This site asks an antibody to handle several kinds of chemistry at once: a helical face that mixes hydrophobic and polar side chains, short strands with exposed backbone, and a loop rich in lysine. The target is a MarR family EPS-associated transcriptional regulator from Pseudomonadota, and the binder is an Fv, numbered sequentially along each chain. All structures and changes in binding described here are computed, not measured.

Target: MPSDEIQLHVLRAIESNPGLTQRQLAQVLGVSLGKAHYCINALIDKGLVKMGNFSHNQKKMDYAYLLTPQGIKSKTALTTHFLQRKMAEYEALRLELERTTAVPQGHISAQQTAGTRIDEGASLSPAHQ

Starting Fv: VH: QVQLKESGPGLVAPSQSLSITCTVSGFSLTDYDVNWVRQPPGKGLEWLGMIYWNGDTSYNSALKSRLSISKDNSKSQVFLKMNSLHTDDTARYYCARELDKVIDYWGQGTTLTVSS VL: DIQMTQSPASLSASVGETVTITCRASGNIDDDLAWYQQKQGKSPQLLVYYADSLADGVPSRFSGSGSGTQYSLKINSLQPEDFGSYYCQHNDGTSSTFGGGTKLEIK

Computed backbone of the complex, before any changes:
Amino acid sequence: MPSDEIQLHVLRAIESNPGLTQRQLAQVLGVSLGKAHYCINALIDKGLVKMGNFSHNQKKMDYAYLLTPQGIKSKTALTTHFLQRKMAEYEALRLELERTTAVPQGHISAQQTAGTRIDEGASLSPAHQ
Amino acid sequence: QVQLKESGPGLVAPSQSLSITCTVSGFSLTDYDVNWVRQPPGKGLEWLGMIYWNGDTSYNSALKSRLSISKDNSKSQVFLKMNSLHTDDTARYYCARELDKVIDYWGQGTTLTVSS
Amino acid sequence: DIQMTQSPASLSASVGETVTITCRASGNIDDDLAWYQQKQGKSPQLLVYYADSLADGVPSRFSGSGSGTQYSLKINSLQPEDFGSYYCQHNDGTSSTFGGGTKLEIK
């Protein structure tokens, strides 16, 4: 099975554009054609995606992927799961920032060297050693 | 588990008709296409035609006048019919599953011998 | 109507060697190309699809490459189980064409 993140991105892409080709899906996801094909096939096998039924107007939807009811439920559950994960990541970063800016009276914060550190705007923390 | 299995008459006289049934399991014929491919003894693979998930068909242009592919989604069966058989039609006949130009699972094949 | 020219028709190699099989299309096929292995008396099995994507369960010593009209299957560090016949296939969604095949034999 593809990762939960990839599953969510595939389900979203299909919902937004039922006429999406596997080549276009690969582009949207930033993955190889083979990875896109693997993901689609896995989701069909799991009953989350199906091939589109006959188009009522023309035949332009001859080859379309659709979400099943289970696919819609899975998309919602994955969205909730990733929201919870993102919120936890945000909280961890917020707490790290609070620890570095939480200064008892009389203390001065040290400046930090640039690197892979993520920082918000100008820091007003007192200088430290 | 994805499986395809061909079943046919084995031996048929020239000028008669062939009917081969492909019975599938582990996937739905409403989500996948099925191809027919044959292989004469000691020779390469030759594509015969296919039936799409929606029931549309496409055929090898050289054989189109003699071929008919149909399916019964509820029975999980795909049918190949070939008319006006020649001894050159002696081959092993395969059905194979396709999704978006990728043929991933093949049946074991069934041998047809066309002889008087 | 795309024709596929596969070469060589036969190939002898020893275990441990690296071999390359080529397939040339009569026109651009946009990587819509697959490779199959067929062992004697058995059905074909998918090795590579979309020119360079390895099918599930296929050893990493197999690799596909190419673009446009020229495509190759490479087998590194040949193993005893790799002997058999190999076919390329173009599939444009409405028809398929197989190459003539390559028989890979142990030297």

Each design is compared with the parent sequence, meaning the best one so far.

VL Tyr49Gln/Tyr50Trp makes the modelled interaction much weaker. In the parent sequence, framework Tyr49 lies against target Gly34 and His37 and hydrogen-bonds to the Gly34 backbone. Tyr50, in CDR-L2, contacts target Leu33 and His37 and hydrogen-bonds to Gln22. The variant has no reliable placement, and either the lost ring or the bulkier indole could be responsible.

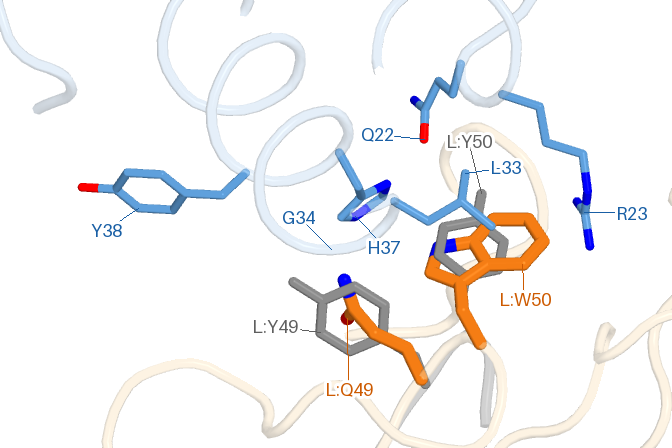
VL Tyr49Gln/Tyr50Trp overlaid on the parent pose near target Leu33, Gly34 and His37, with old side chains gray, new ones orange and target residues blue. In every panel, a dashed line is a polar contact in that particular model; the text counts only contacts that most of the models share.

With VH Ser58Asp/Asp100Ile, predicted affinity increases. Ser58 in CDR-H2 has no lasting contact, whereas Asp58 forms a salt bridge with target Lys60. In CDR-H3, Ile100 gives up a backbone hydrogen bond to target Tyr63 but still packs against Gln22 and Tyr63, and now reaches Tyr65. Pairing a charge and putting a hydrocarbon beside aromatic rings are both plausible gains, though their shares are unknown. Both edits enter the parent sequence.

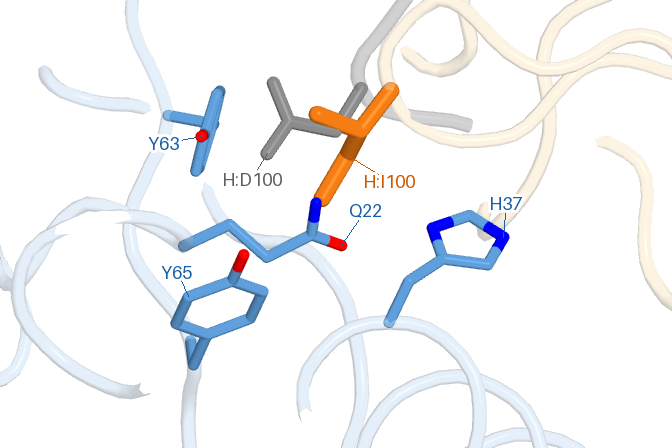
VH Asp100Ile among target Gln22, His37, Tyr63 and Tyr65.

VH Asp31Trp is expected to reduce affinity sharply. Asp31 in CDR-H1 fits against target Ile44 and Lys50 and hydrogen-bonds to the backbone of Met51. Tryptophan yields no dependable pose, probably because a large neutral ring cannot fit where a short acid sits beside the strand.

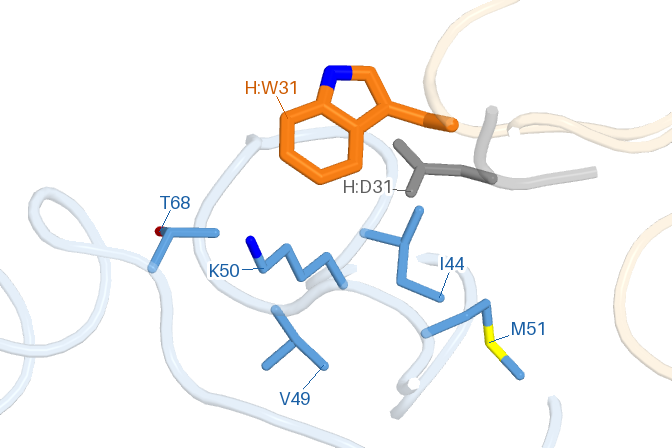
VH Asp31Trp beside target Ile44, Lys50 and Met51.

For VH Asn54Ser/Leu99Thr, predicted affinity decreases greatly. Asn54 in CDR-H2 only grazes target Asn53, while Leu99 in CDR-H3 rests on His37, Asn41 and Ile44 of the target helix. The variant's binding mode is unresolved. I suspect the smaller, more polar threonine leaves that surface poorly covered, but the pair does not isolate it.

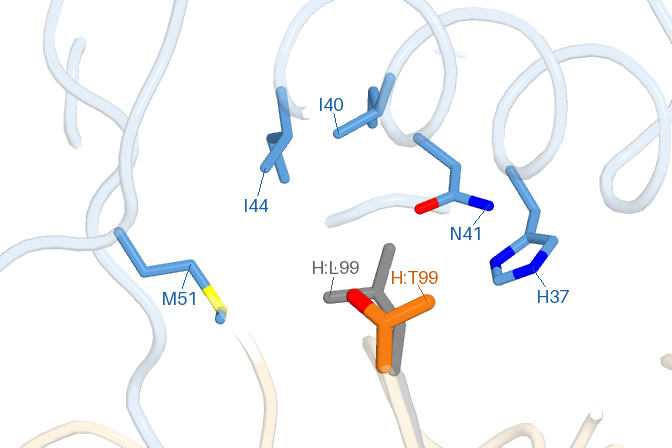
VH Leu99Thr facing target His37, Asn41 and Ile44.

The modelled interaction gets far weaker with VH Tyr52Met/Arg97Asn. Tyr52 in CDR-H2 offers a flat face to target Lys60, and Arg97, at the base of CDR-H3, just brushes target Asn41. No trustworthy complex emerges, so the cause could be the missing ring, a change in loop support, or both.

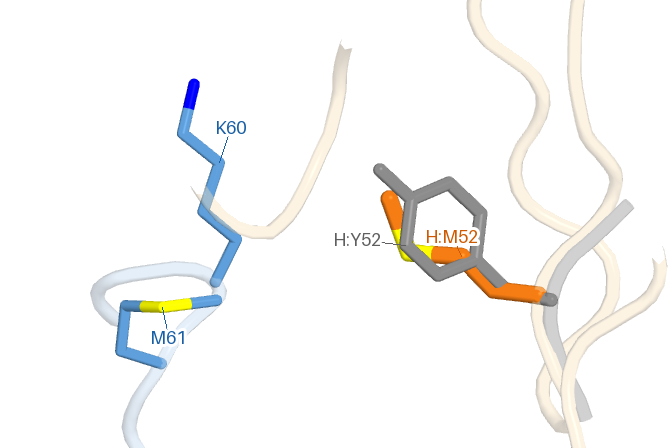
VH Tyr52Met near target Lys60 and Met61.

VL Tyr49Arg/Tyr50Met brings a steep decrease in predicted affinity. Both rings covering the target helix around Leu33, Gly34 and His37 become flexible chains, and the Fv no longer settles into a clear position. Glycine leaves a flat patch on a helix, which a ring may cover better than these side chains can.

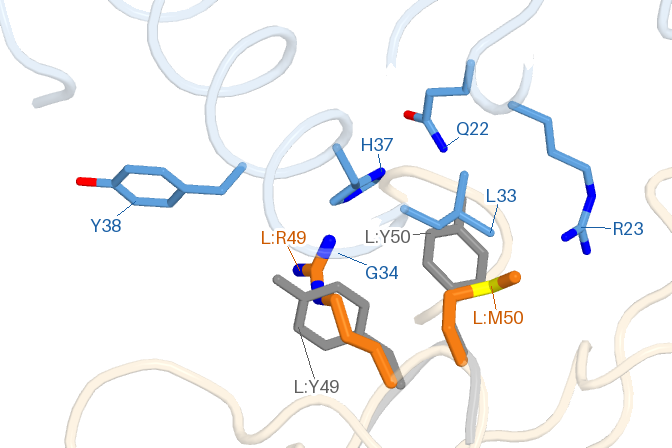
VL Tyr49Arg/Tyr50Met overlaid on the parent pose at target Leu33, Gly34 and His37.

VH Asn54Lys is expected to enhance affinity. Where asparagine scarcely meets target Asn53, lysine packs against Asn53 and Lys60 and hydrogen-bonds to the backbone of Lys59. Adding a positive charge beside a lysine-rich loop may seem odd, but a backbone carbonyl is a good partner for an ammonium group, and the extra length probably brings it within reach. Lys54 is carried forward.

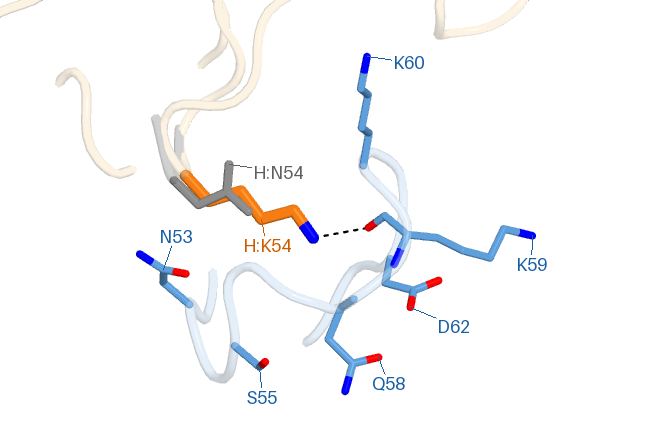
VH Asn54Lys beside target Asn53, Lys59 and Lys60.

After VL Gly93Asp, predicted affinity is essentially unchanged. Gly93 in CDR-L3 makes only glancing contact with target Met61, and aspartate packs against it. A carboxylate presumably gains little from a methionine, and the parent sequence keeps its glycine.

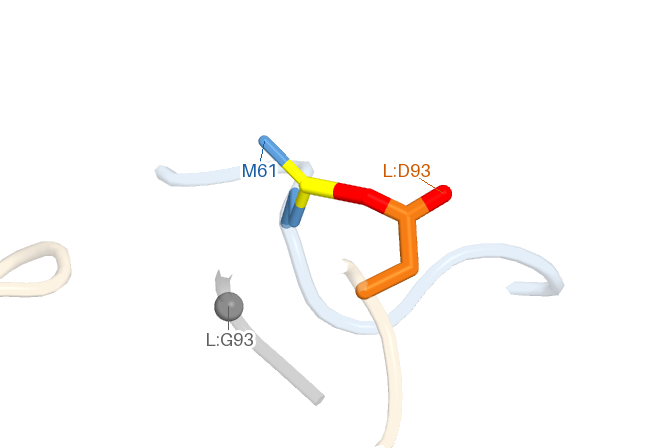
VL Gly93Asp next to target Met61.

The modelled interaction gets stronger with VH Asp33Asn/VL Tyr50Ile. Asp33 in CDR-H1 has no persistent partner, and Asn33 only skims target Tyr63. VL Ile50 keeps the packing on target Leu33 and His37 but loses the tyrosine's Gly34 contact and its hydrogen bonds to Gln22 and His37. VL Tyr49 also loses its bond to the Gly34 backbone, while VH Ile100 gains target Ile40.

Removing an unpaired charge or improving the hydrophobic fit may outweigh those losses, though neither edit is tested alone. Both join the parent sequence.

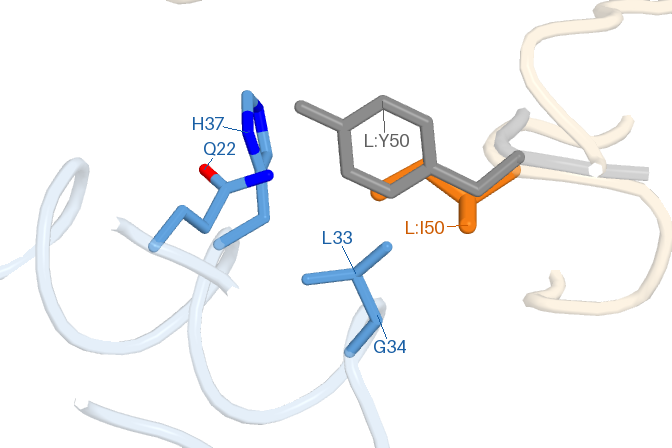
VL Tyr50Ile with target Gln22, Leu33, Gly34 and His37.

VH Arg97Gln decreases predicted affinity severely. The arginine hardly meets target Asn41, yet the glutamine variant cannot be placed with confidence. Target contacts do not explain this. Arginine at this position often supports CDR-H3 in antibodies, a role that would also fit the earlier design containing Asn97.

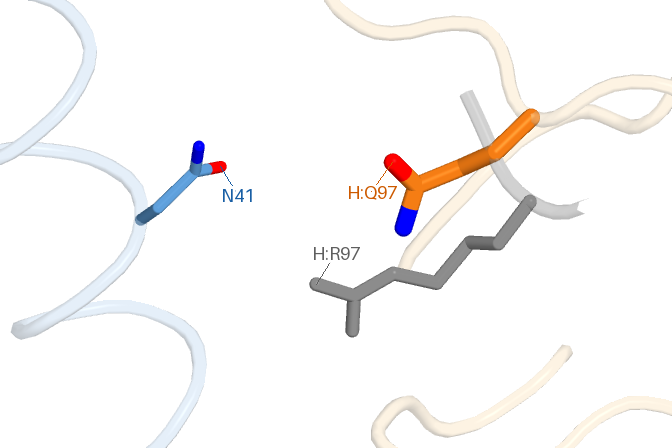
VH Arg97Gln near target Asn41.

VH Tyr32Pro/VL Gly93Arg is expected to reduce affinity greatly. Tyr32 in CDR-H1 hydrogen-bonds to target Asn41 and packs against Ile44. Proline lacks both the hydroxyl and the aromatic face, while VL Arg93 adds bulk and charge near target Met61. The resulting pose is too uncertain to show which matters.

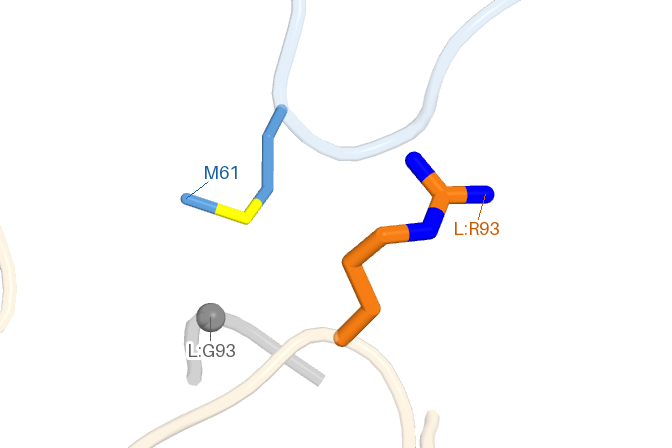
VL Gly93Arg overlaid on the parent pose near target Met61.

With VH Leu99Glu/VL Asp32Thr, the modelled interaction gets much weaker. Leu99 by now covers target Met51 as well as His37, Asn41 and Ile44, while VL Asp32 in CDR-L1 has only a faint contact with target Arg23. No convincing pose is found. Burying a carboxylate on a largely nonpolar patch is the likelier cost, although the threonine may contribute.

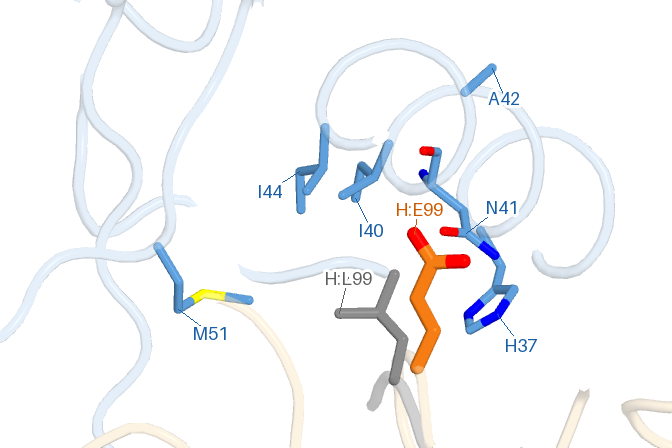
VH Leu99Glu overlaid on the parent pose among target His37, Asn41, Ile44 and Met51.

VL Asp30Glu leaves predicted affinity about where it was. This CDR-L1 residue hydrogen-bonds to target Arg23 through its own backbone, so the bond survives the longer side chain. VH Lys101 loses its packing on target Met61 without an evident net cost. The edit is not kept.

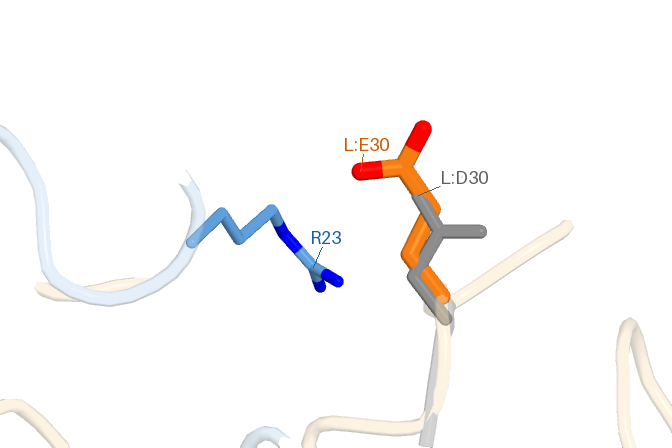
VL Asp30Glu beside target Arg23.

VH Trp53Tyr/VL Asp32Tyr has no clear effect on the modelled interaction. In CDR-H2, Tyr53 retains tryptophan's packing on target Met51 and Tyr63 and its hydrogen bond to the Gly52 backbone, but loses Met61. VL Tyr32 trades a faint Arg23 contact for a hydrogen bond to target Gln22 and packing on Leu33.

Elsewhere, VH Asn33 bonds to target Tyr63, VH Lys54 bonds to the Asp62 backbone and VL Ile50 reaches Gly34, but VH Lys54 and Asp58 stop packing on Lys60. Gains and losses appear to cancel, and the parent sequence stands.

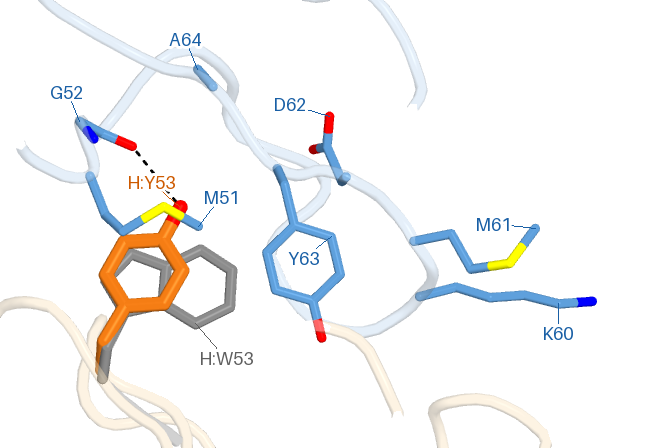
VH Trp53Tyr with target Met51, Gly52, Met61 and Tyr63.

VL Tyr49His causes a large drop in predicted affinity. Tyr49 still lies across target Gly34 and His37, and the histidine variant has no well-defined pose. Since the tyrosine's hydrogen bond is already gone, its broad, less polar ring is probably what counts. Losing that ring could also account for the earlier Gln49 and Arg49 designs.

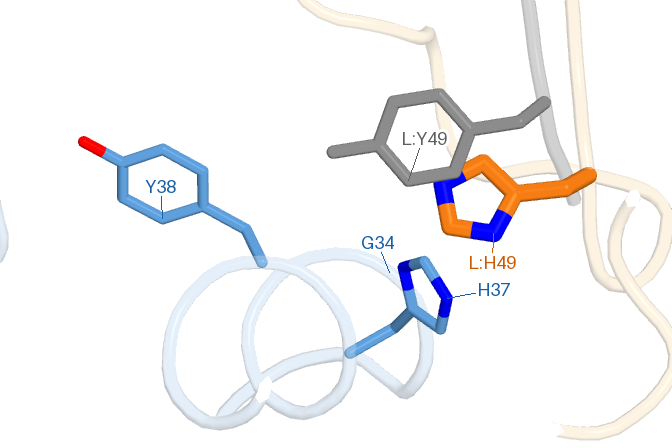
VL Tyr49His against target Gly34, His37 and Tyr38.

On its own, VL Gly93Arg makes the modelled interaction far weaker. Glycine's slight contact with target Met61 gives way to an unreliable pose. Aspartate is tolerated here, so a strict need for glycine is unlikely, and arginine's length or its charge near target Lys60 is a better guess. This edit could explain the earlier result with VH Pro32, leaving the proline's effect unknown.

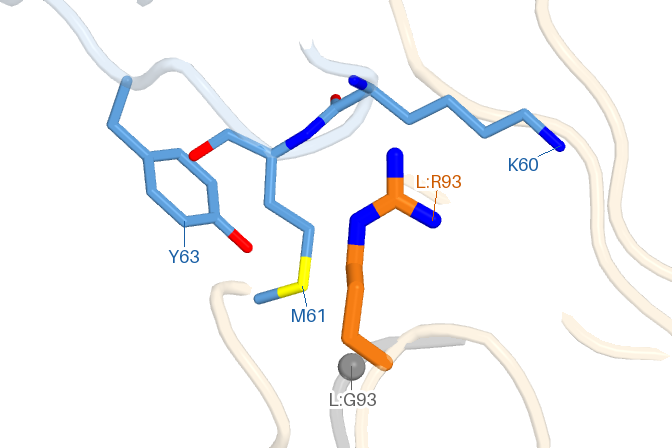
VL Gly93Arg overlaid on the parent pose near target Lys60, Met61 and Tyr63.

For VH Asp31Glu, predicted affinity decreases sharply. In this parent sequence, Asp31 has a salt bridge to target Lys50 besides its Ile44 packing and its bond to the Met51 backbone. Glutamate packs on Lys50 and Met51 but keeps none of those interactions. VH Trp53 also exchanges its Gly52 hydrogen bond for packing on target Gly52 and Asn53, and VH Ile100 loses Ile40. The charge is the same, so an extra methylene seems enough to upset the fit.

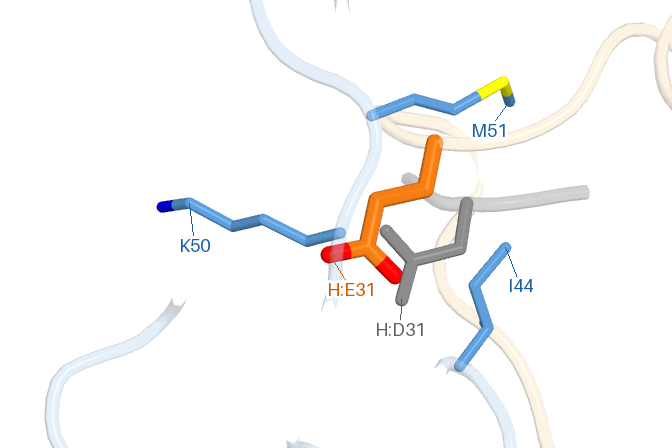
VH Asp31Glu at target Ile44, Lys50 and Met51.

The best design overall carries VH Asp33Asn/Asn54Lys/Ser58Asp/Asp100Ile and VL Tyr50Ile. Its predicted affinity is far higher than that of the starting Fv, with moderate confidence in the modelled interface.

Its sequence: VH: QVQLKESGPGLVAPSQSLSITCTVSGFSLTDYNVNWVRQPPGKGLEWLGMIYWKGDTDYNSALKSRLSISKDNSKSQVFLKMNSLHTDDTARYYCARELIKVIDYWGQGTTLTVSS VL: DIQMTQSPASLSASVGETVTITCRASGNIDDDLAWYQQKQGKSPQLLVYIADSLADGVPSRFSGSGSGTQYSLKINSLQPEDFGSYYCQHNDGTSSTFGGGTKLEIK

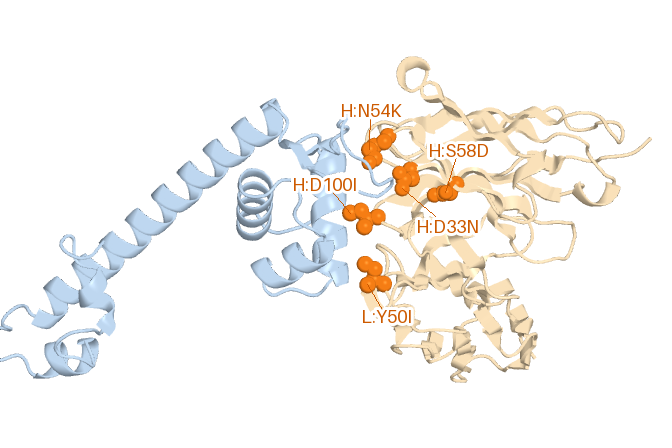
The whole complex, with the target pale blue, the Fv pale orange and side chains that differ from the start as orange spheres.

Against this target, the predictions favor nonpolar cover along the helix from Leu33 to Ile44: tyrosine at VL 49, leucine at VH 99, and isoleucines at VL 50 and VH 100, although the evidence for the last three comes from paired edits. VH Tyr32 adds a hydrogen bond to target Asn41, and an aromatic ring at VH 53 covers target Met51 and Tyr63.

The favored polar contacts depend on reach. They use aspartate at VH 31 for target Lys50 and the Met51 backbone, lysine at VH 54 for the Lys59 backbone, and aspartate at VH 58 for Lys60, which VH Tyr52 also packs against. The models argue against lengthening VH 31, replacing VL Tyr49 with a more polar residue, putting arginine at VL 93, or removing VH Arg97, however little of the target it touches.